A stepwise walk through mutations in a 64-residue minibinder against a Pseudomonas lasso peptide biosynthesis B2 protein

The surface this binder covers is a mixed one: an exposed strand offering both charged and greasy side chains, flanked by a short helix and a loop with aromatic residues. The target is the lasso peptide biosynthesis B2 protein from Pseudomonas, and the sequence used here may be only one of its domains.

Target sequence: MQFSKYVHHVVINDEMVILDEPGDKYWLLSHSDTQAVIHAVQSRLDTYPPELQELVQCKILTLERGTTHINIGSPRKLGLNNHEWSQSFKANLTKVSAFSIIKASLALTLSFITTKTFGLHKTLNLIRKIKRNRLSTCKLELKELQQISSSIKQASKILPFSTSCLQHSICTFLLCAIKGEVVTLKIGVKTYDFFAHAWTESDSGLVIGDKQEIPESLHEILSI

Starting binder sequence: MERHYDPEQARRYVRILRRYLRRMGRRDREAYEEGLAKLRALERWLETGEPPPSQTVVLRASAF

Folding the sequences together gives this model.
């Protein structure tokens, strides 16, 4: 027994968080369900107890044998957390042209339509396809990254619809790729209380347009 | 041994989760209701000091 393809997990304080891309769901497992999953995966069971029936039926787990490593989350820093993420950088530090705002508005609108039309899994697969077929031709300087981030933030204020952190991250990925750097899209989570956040990192590990403390505050569950 | 939240961190989370649910709206009623139940369990924990029970919860990922 193993996790299905495009199903991601992390164990936080003995409770597993599962991201099911195809199903568009987070599963926040109880302590007992977490232990049942860990046992079933590590023991490579051919059958499953009733507790796991829903996970198998929803294709979170498969009966196919594999070597899935259980991802145990390390302790994260307290006091730096997601309640301050609405203002993670100073937009007034970077002047951007009207042309840049128009480009960001188009990219952000595309991200919005794509996620709404195709859902999480197909959208992330498009990002995976771009990463497979494209190499970075340069490394963007901090100033350029700040300009991209400021353009996206200003575009989000102009557009007539609300946008998510995922859509912002996809937009950042696209605009960076156009300028020559293929960046990394990440999703991280925390529990008590549950929060999920998407962000991007440069090749050097710089968090783009968001707090630099994010990798130390969240448990990474997905990286593309 | 049980993990304990810092009460100030939990209050910050309540504010963030409230804002997120408000922005999400009711586009997916089931995911919204599950997130709201989680919020209320955390609020009850802050009021009573009793930690929330460990139970399996499913949330819509695109709501975040």
């Amino acid at each position: 027994m193993q996790f299905s393809k495009y199903v991601h997990h992390v164990v936080i304080n003995d409770e597993m968080v599962i991201l099911d891309e195809p199903g568009d769901k987070y599963w926040l497992l109880s302590h007992s369900d977490t232990q049942a999953v860990i046992h079933a995966v590590q023991s490579r069971l051919d059958t499953y107890p009733p507790e796991l029936q829903e996970l198998v039926q929803c294709k979170i787990l498969t009966l196919e044998r594999g070597t899935t490593h259980i991802n145990i989350g390390s302790p994260r820093k307290l006091g730096l957390n997601n309640h301050e993420w609405s203002q993670s950088f100073k937009a007034n530090l970077t002047k951007v042209s009207a042309f840049s705002i128009i480009k960001a508005s188009l990219a952000l609108t595309l991200s919005f339509i794509t996620t709404k039309t195709f859902g999480l899994h197909k959208t992330l697969n498009l990002i995976r396809k771009i990463k497979r077929n494209r190499l970075s031709t340069c490394k963007l300087e901090l100033k350029e990254l700040q300009q991209i981030s400021s353009s996206i933030k200003q575009a989000s204020k102009i557009l007539p619809f609300s946008t998510s952190c995922l859509q912002h991250s996809i937009c950042t990925f696209l605009l960076c790729a156009i300028k020559g750097e293929v960046v990394t899209l990440k999703i991280g989570v925390k529990t008590y209380d549950f929060f999920a956040h998407a962000w991007t990192e440069s090749d050097s590990g710089l968090v783009i347009g968001d707090k630099q403390e994010i990798p130390e505050s969240l448990h990474e569950i997905l990286s593309i | 041994m049980e993990r304990h939240y810092d009460p100030e961190q939990a209050r910050r989370y309540v504010r963030i989760l409230r804002r997120y649910l408000r922005r999400m709206g009711r586009r997916d009623r089931e995911a919204y209701e599950e997130g709201l139940a989680k919020l209320r369990a955390l609020e009850r924990w802050l009021e009573t000091g009793e930690p929330p029970p460990s139970q399996t919860v499913v949330l819509r990922a695109s709501a975040f």

On the target, the strand runs through D24, K25, Y26, W27 and L28, then turns through L29 and S30 into a helix beginning H31, S32, D33. Nearby lie E15 and L19 on another strand, P50 and E51 on a helix, and the loop T191, Y192, D193, F194. The binder has two helices, followed by a C-terminal segment that includes a short strand. Structures and outcomes alike were computed, and no change in binding was checked by experiment. For the starting design, the calculation gave no placement on the target that could be trusted, so its contacts cannot be described. Each step below is compared with the reference, meaning the best design so far.

The first step was M24F, in the loop after the binder's first helix. With no reliable placement to start from, nothing can be said of what M24 touched. The mutation was strongly favored by the calculation, and F24 entered the reference. The complex now had a placement worth reading, yet F24 itself had no lasting contact with the target. The contacts therefore do not explain the gain; an effect inside the binder is possible.

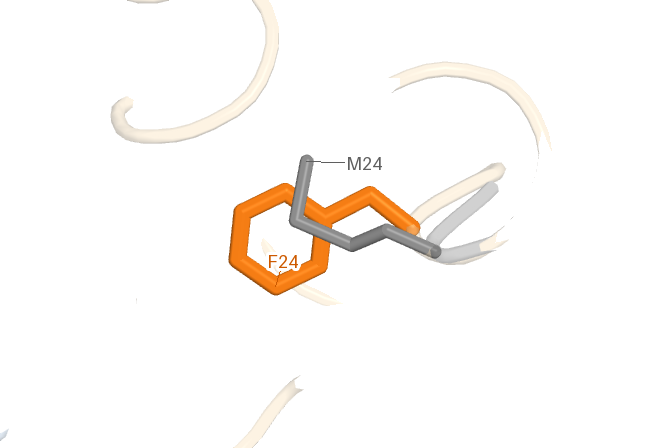
Close-up of M24F, with the old binder laid onto the new pose, the old side chain gray and the new one orange; target residues would be blue, but none is close enough to be drawn. Throughout, dashed lines are the polar contacts of just the one model drawn; some don't hold up in repeat predictions, and the text doesn't count them.

Next came R27E in the same loop, swapping a positive side chain for a negative one. R27 had made no lasting contact with the target. The predicted effect was strongly negative, and R27 was kept. The variant had no dependable placement, so there are no new contacts to read, and those of R27 offer no explanation.

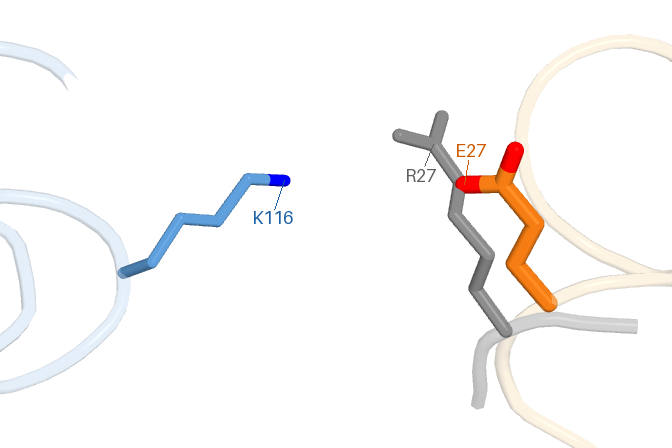
Close-up of R27E, with the variant laid onto the earlier design's pose and target residue K116 drawn.

The following step, F64W, changed the binder's last residue, in the loop after its strand. F64 had rested against the target's Y26, F194 and A196, a largely hydrophobic patch. Predicted binding was far weaker, and the reference kept F64. The modelled placement was no longer reliable. Both side chains are aromatic, so the greater bulk of tryptophan may be the problem.

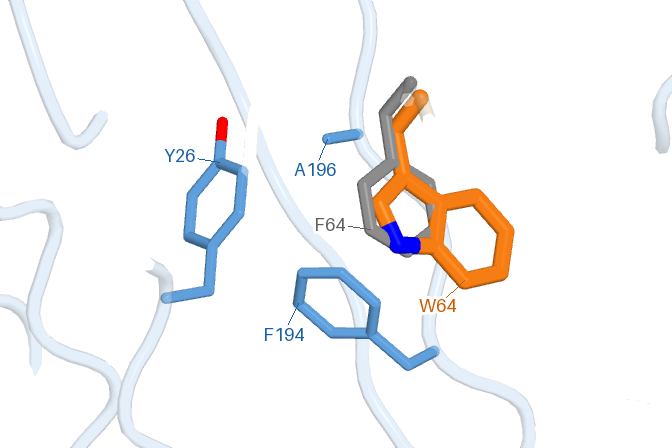
Close-up of F64W, with target residues Y26, F194 and A196.

A double mutation, V58Y/F64M, came next. V58, on the binder's strand, had lain against K25 and W27 of the target, while F64 had covered Y26, F194 and A196. The pair was computed to be highly unfavorable and was dropped. Again no trustworthy placement came out. With two changes made together, this step alone cannot say which did the damage.

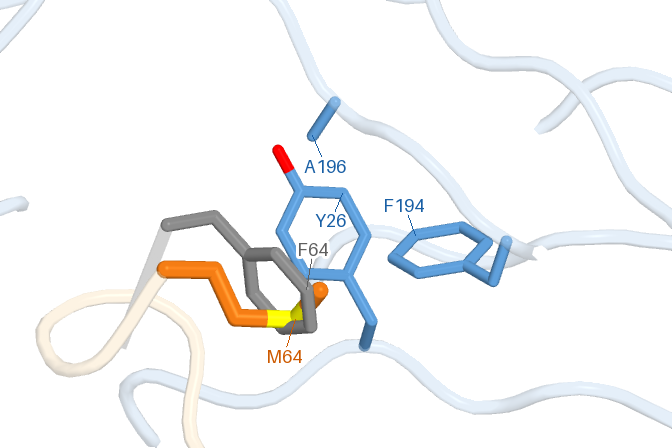
Close-up of F64M from the V58Y/F64M step, with target residues Y26, F194 and A196.

The next step was Q55L, in the loop leading into the binder's strand. Q55 had made only marginal contact with the target's L28 and S30. The mutation is predicted to strengthen binding, and L55 joined the reference. The new side chain sat more firmly against S30. A likely reason is that leucine loses less than glutamine does when it is buried away from water.

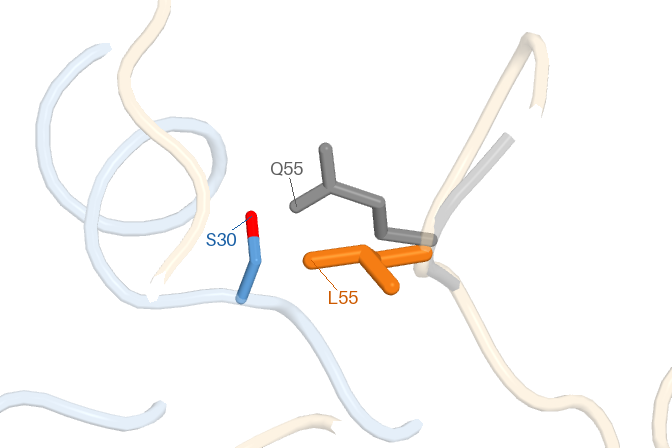
Close-up of Q55L, with target residue S30.

Attention then moved to the binder's first helix with R12E, a reversal of charge. R12 had formed a salt bridge with the target's E15 and packed against Y192. The calculation strongly disfavored the change, and R12 stayed. E12 still lay against Y192, and its side chain hydrogen-bonded to the backbone of Y192 and F194, but it also came close to D193. Losing the attraction to E15 while placing a negative charge near another probably outweighed the new hydrogen bonds.

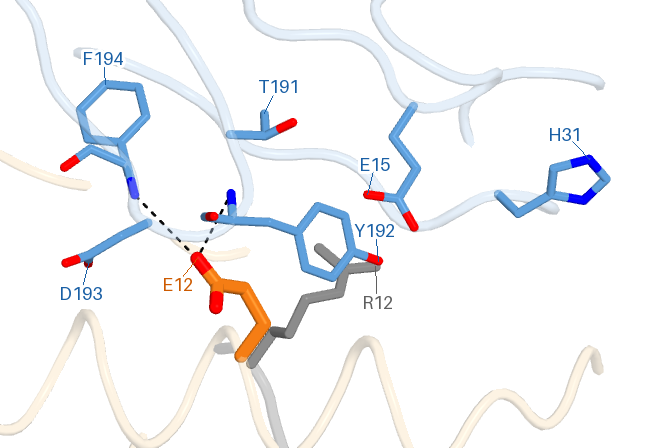
Close-up of R12E, with target residues E15, H31, T191, Y192, D193 and F194.

On the binder's strand, L59R replaced a greasy side chain with a long, positively charged one. L59 had paired backbone to backbone with Y26 of the target, while its side chain packed against F194. This was predicted to weaken binding greatly, and L59 was retained. No reliable placement remained. Arginine probably pays too much to leave water for a spot beside F194.

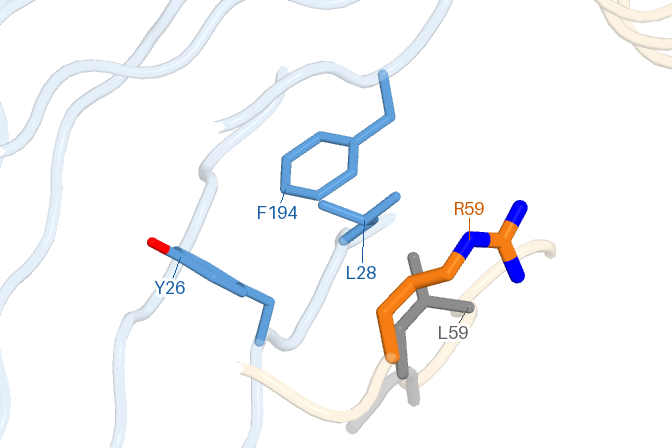
Close-up of L59R, with target residues Y26, L28 and F194.

S62G followed, in the loop after the strand. Both the backbone and the side chain of S62 had hydrogen-bonded to the target's D24. The computed effect was neutral, and S62 was kept in the reference. G62 made only slight contact with D24, so both hydrogen bonds were gone at no clear predicted cost. Perhaps they were worth little to begin with, since water can also satisfy polar groups.

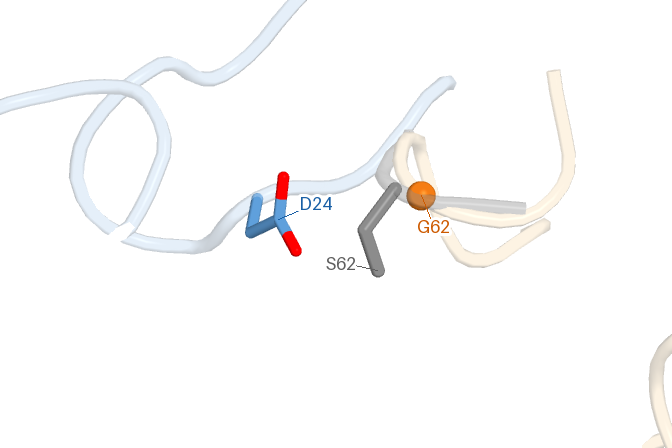
Close-up of S62G, with target residue D24.

The step after that was V58F, a single mutation at a position already changed once as part of a pair. V58 touched K25 and W27. Predicted binding was weaker, though not drastically so, and V58 remained. F58 touched the same two target residues, so the list of contacts does not account for the loss. The larger ring may simply fit less well than compact valine.

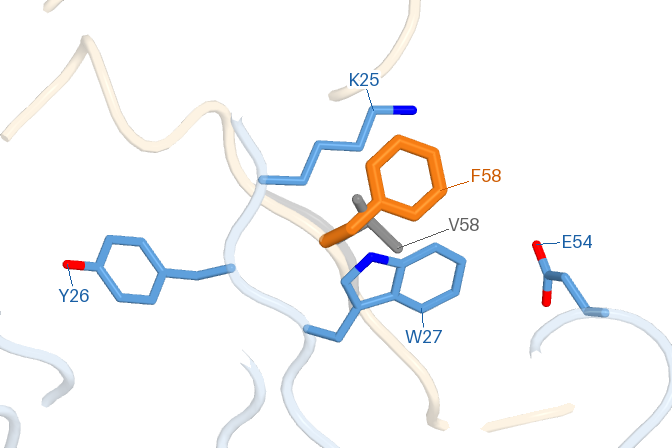
Close-up of V58F, with target residues K25, Y26, W27 and E54.

S62R returned to the loop residue whose backbone and side chain both hydrogen-bonded to D24, this time adding a long positive side chain. The calculation saw essentially no difference, and the reference was unchanged. R62 formed a salt bridge with D24, and the neighboring R60 of the binder now lay against K25. The new charge pair may only have made up for the hydrogen bonds it replaced.

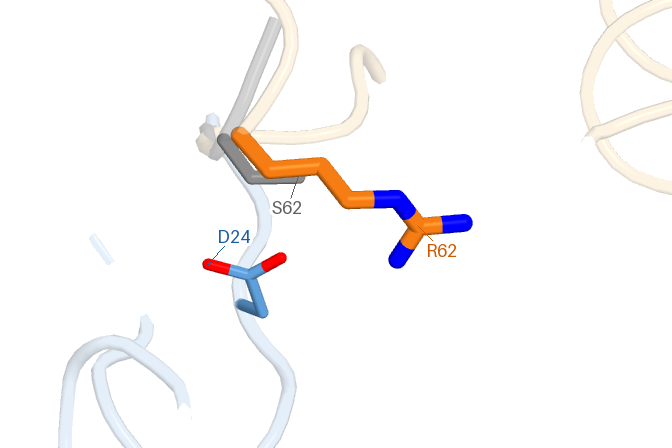
Close-up of S62R, with target residue D24.

Back on the first helix, Y13V exchanged an aromatic residue for a small aliphatic one. Y13 had packed against the target's L28, and its side chain had hydrogen-bonded to the backbone of L29. The change was computed to be strongly unfavorable, and Y13 was kept. V13 had no lasting contact with the target, and other binder contacts went too: Q9 with E15, L55 with S30, and T56 with W27. Valine is probably too small to fill the space the ring had occupied.

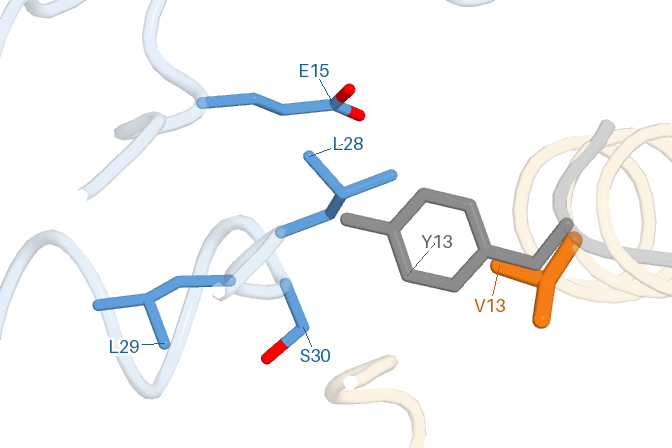
Close-up of Y13V, with target residues E15, L28, L29 and S30.

R12Q tested the same helix position as R12E, but removed the charge instead of reversing it. R12 bridged to E15 and lay against Y192. The predicted effect was negative, though milder than that of R12E against the same reference, and R12 stayed. Q12 kept the contact with Y192 but not the salt bridge. The ranking of arginine over glutamine over glutamate fits a site that prefers positive charge.

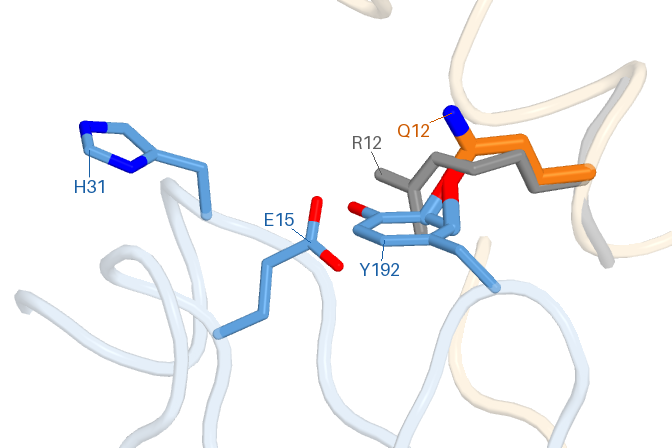
Close-up of R12Q, with target residues E15, H31 and Y192.

L59D put a short, negatively charged side chain where L59 packed against F194 and paired through its backbone with Y26. It was disfavored by a wide margin, and L59 held its place. As with L59R, no dependable placement survived. Since charges of both signs failed in the calculation, the likelier problem is charge itself in a hydrophobic contact, not its sign.

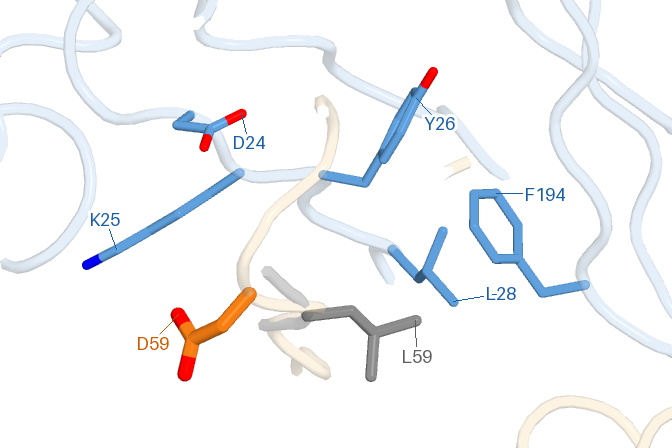
Close-up of L59D, with target residues D24, K25, Y26, L28 and F194.

Two mutations were then made together, Y5H/Y13F. Y5, in the loop before the first helix, had no steady contact with the target; Y13 packed against L28 and hydrogen-bonded through its side chain to the backbone of L29. The pair was favored by the calculation, and both changes were carried forward. H5 still had no lasting contact, while F13 lay against L28 and L29. The ring suits these two leucines even without its hydroxyl, but the gain cannot be credited to either mutation alone.

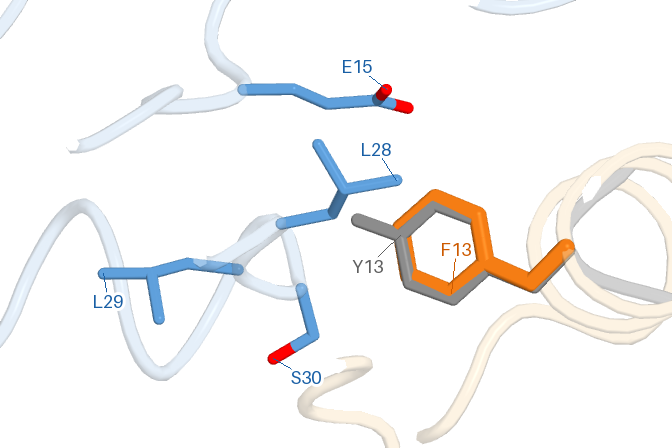
Close-up of Y13F from the Y5H/Y13F step, with target residues E15, L28, L29 and S30.

W45F, on the binder's second helix, traded one aromatic residue for a smaller one. W45 had no steady contact with the target. Predicted binding was stronger, and F45 entered the reference. F45 did not touch the target either, but contacts shifted elsewhere. D6 now lay against H31, S54 hydrogen-bonded to D33, and the side chain of T56 to the backbone of S30; packing of L55 on S30, T56 on W27 and V57 on L28 was lost. This exchange does not clearly explain the improvement.

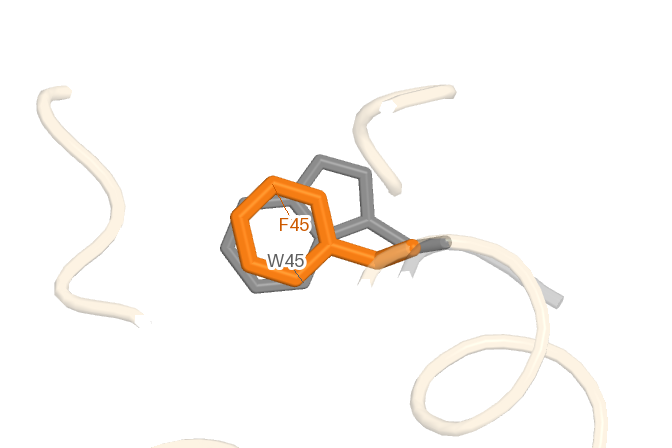
Close-up of W45F, with no target residue close enough to be drawn.

M1R changed the binder's first residue, which had rested against P50 of the target. Computed binding stayed about level, and M1 was kept. R1 had no lasting contact with the target. The packing on P50 probably contributed little, as contacts at a chain end often do.

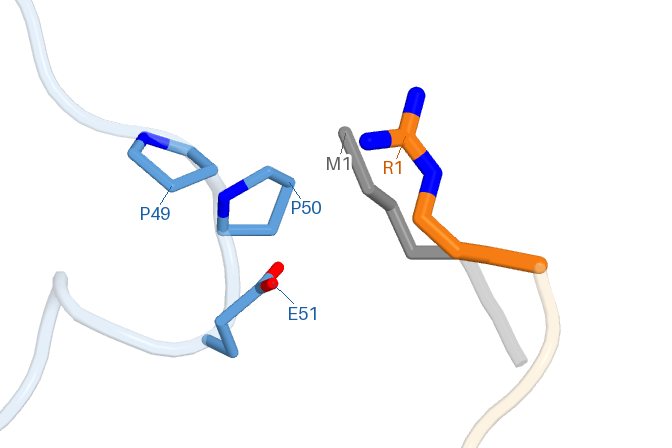
Close-up of M1R, with target residues P49, P50 and E51.

T56R placed a long positive side chain in the loop before the strand, near acidic target residues. T56 had packed against L29, and its side chain had hydrogen-bonded to D33 and to the backbone of S30. The mutation was computed to be unfavorable, and T56 stayed. R56 gained salt bridges with D33 and E54, a side-chain hydrogen bond to the backbone of E51, and packing on W27 and L29; L55 and V57 also regained contacts. Meanwhile R3 lost its salt bridge with D33, D6 its packing on H31, and Q9 its hydrogen bond to the backbone of L29. Those losses may have outweighed the gains, though the contacts do not settle it.

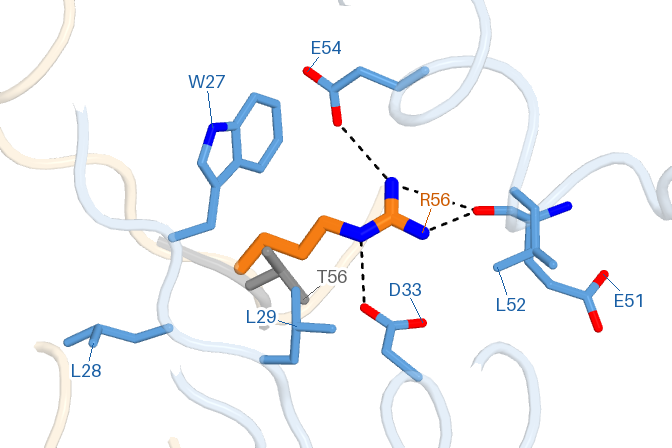
Close-up of T56R, with target residues W27, L28, L29, D33, E51, L52 and E54.

F64M was then tried on its own. F64 lay against Y26 and F194 in the current reference. The predicted effect was negligible, and F64 was retained. M64 covered the same two residues, while R60 gained a salt bridge with D24. Methionine, also hydrophobic and of similar size, seems able to stand in for the ring. This makes V58Y the likelier culprit in the earlier pair, although the reference had changed in between.

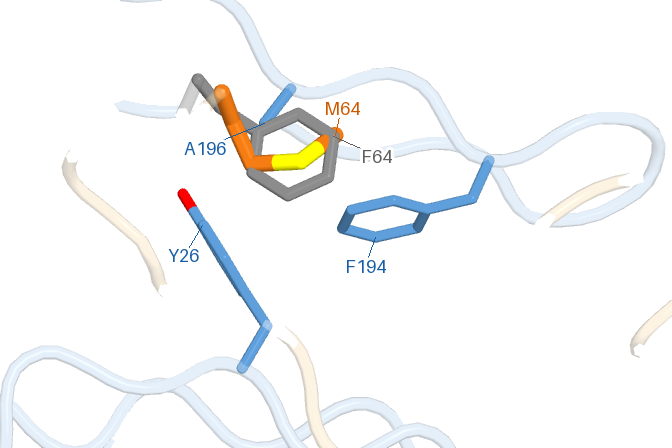
Close-up of F64M, with target residues Y26, F194 and A196.

The overall best is therefore the reference left by W45F. It carries M24F, Q55L, Y5H, Y13F and W45F, and its predicted binding is far stronger than that of the starting design, with a placement the calculation trusts.

Best design sequence: MERHHDPEQARRFVRILRRYLRRFGRRDREAYEEGLAKLRALERFLETGEPPPSLTVVLRASAF

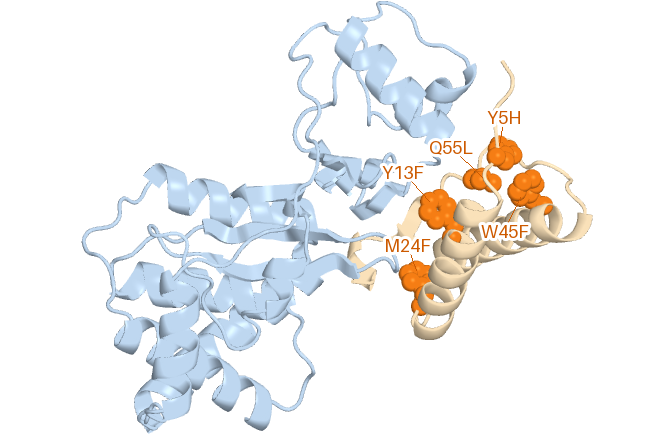
The whole final complex, with the target pale blue, the binder pale orange, and the side chains that differ from the start shown as orange spheres.

What does this target want from a binder? The predictions favor a strand laid along D24 to L28, with a helix beside it. At binder position 59 they favor leucine against F194 and penalize either charge heavily. Position 58 favors compact valine over phenylalanine. Position 64 accepts phenylalanine or methionine over Y26 and F194, but not tryptophan. On the helix, position 13 calls for an aromatic ring over L28 and L29, where valine fails, and position 12 calls for arginine facing E15, with negative charge the worst choice. Position 55 does better with leucine than glutamine, and position 56 with threonine than arginine, a reminder that added salt bridges need not pay. Positions 1 and 62 appear tolerant of the changes tried. The final model also shows R3 bridging to D33 and R19 to D193, but neither was tested by mutation. Lastly, positions 24, 27 and 45 mattered in the predictions without steady contact with the target, so residues away from the interface deserve care too.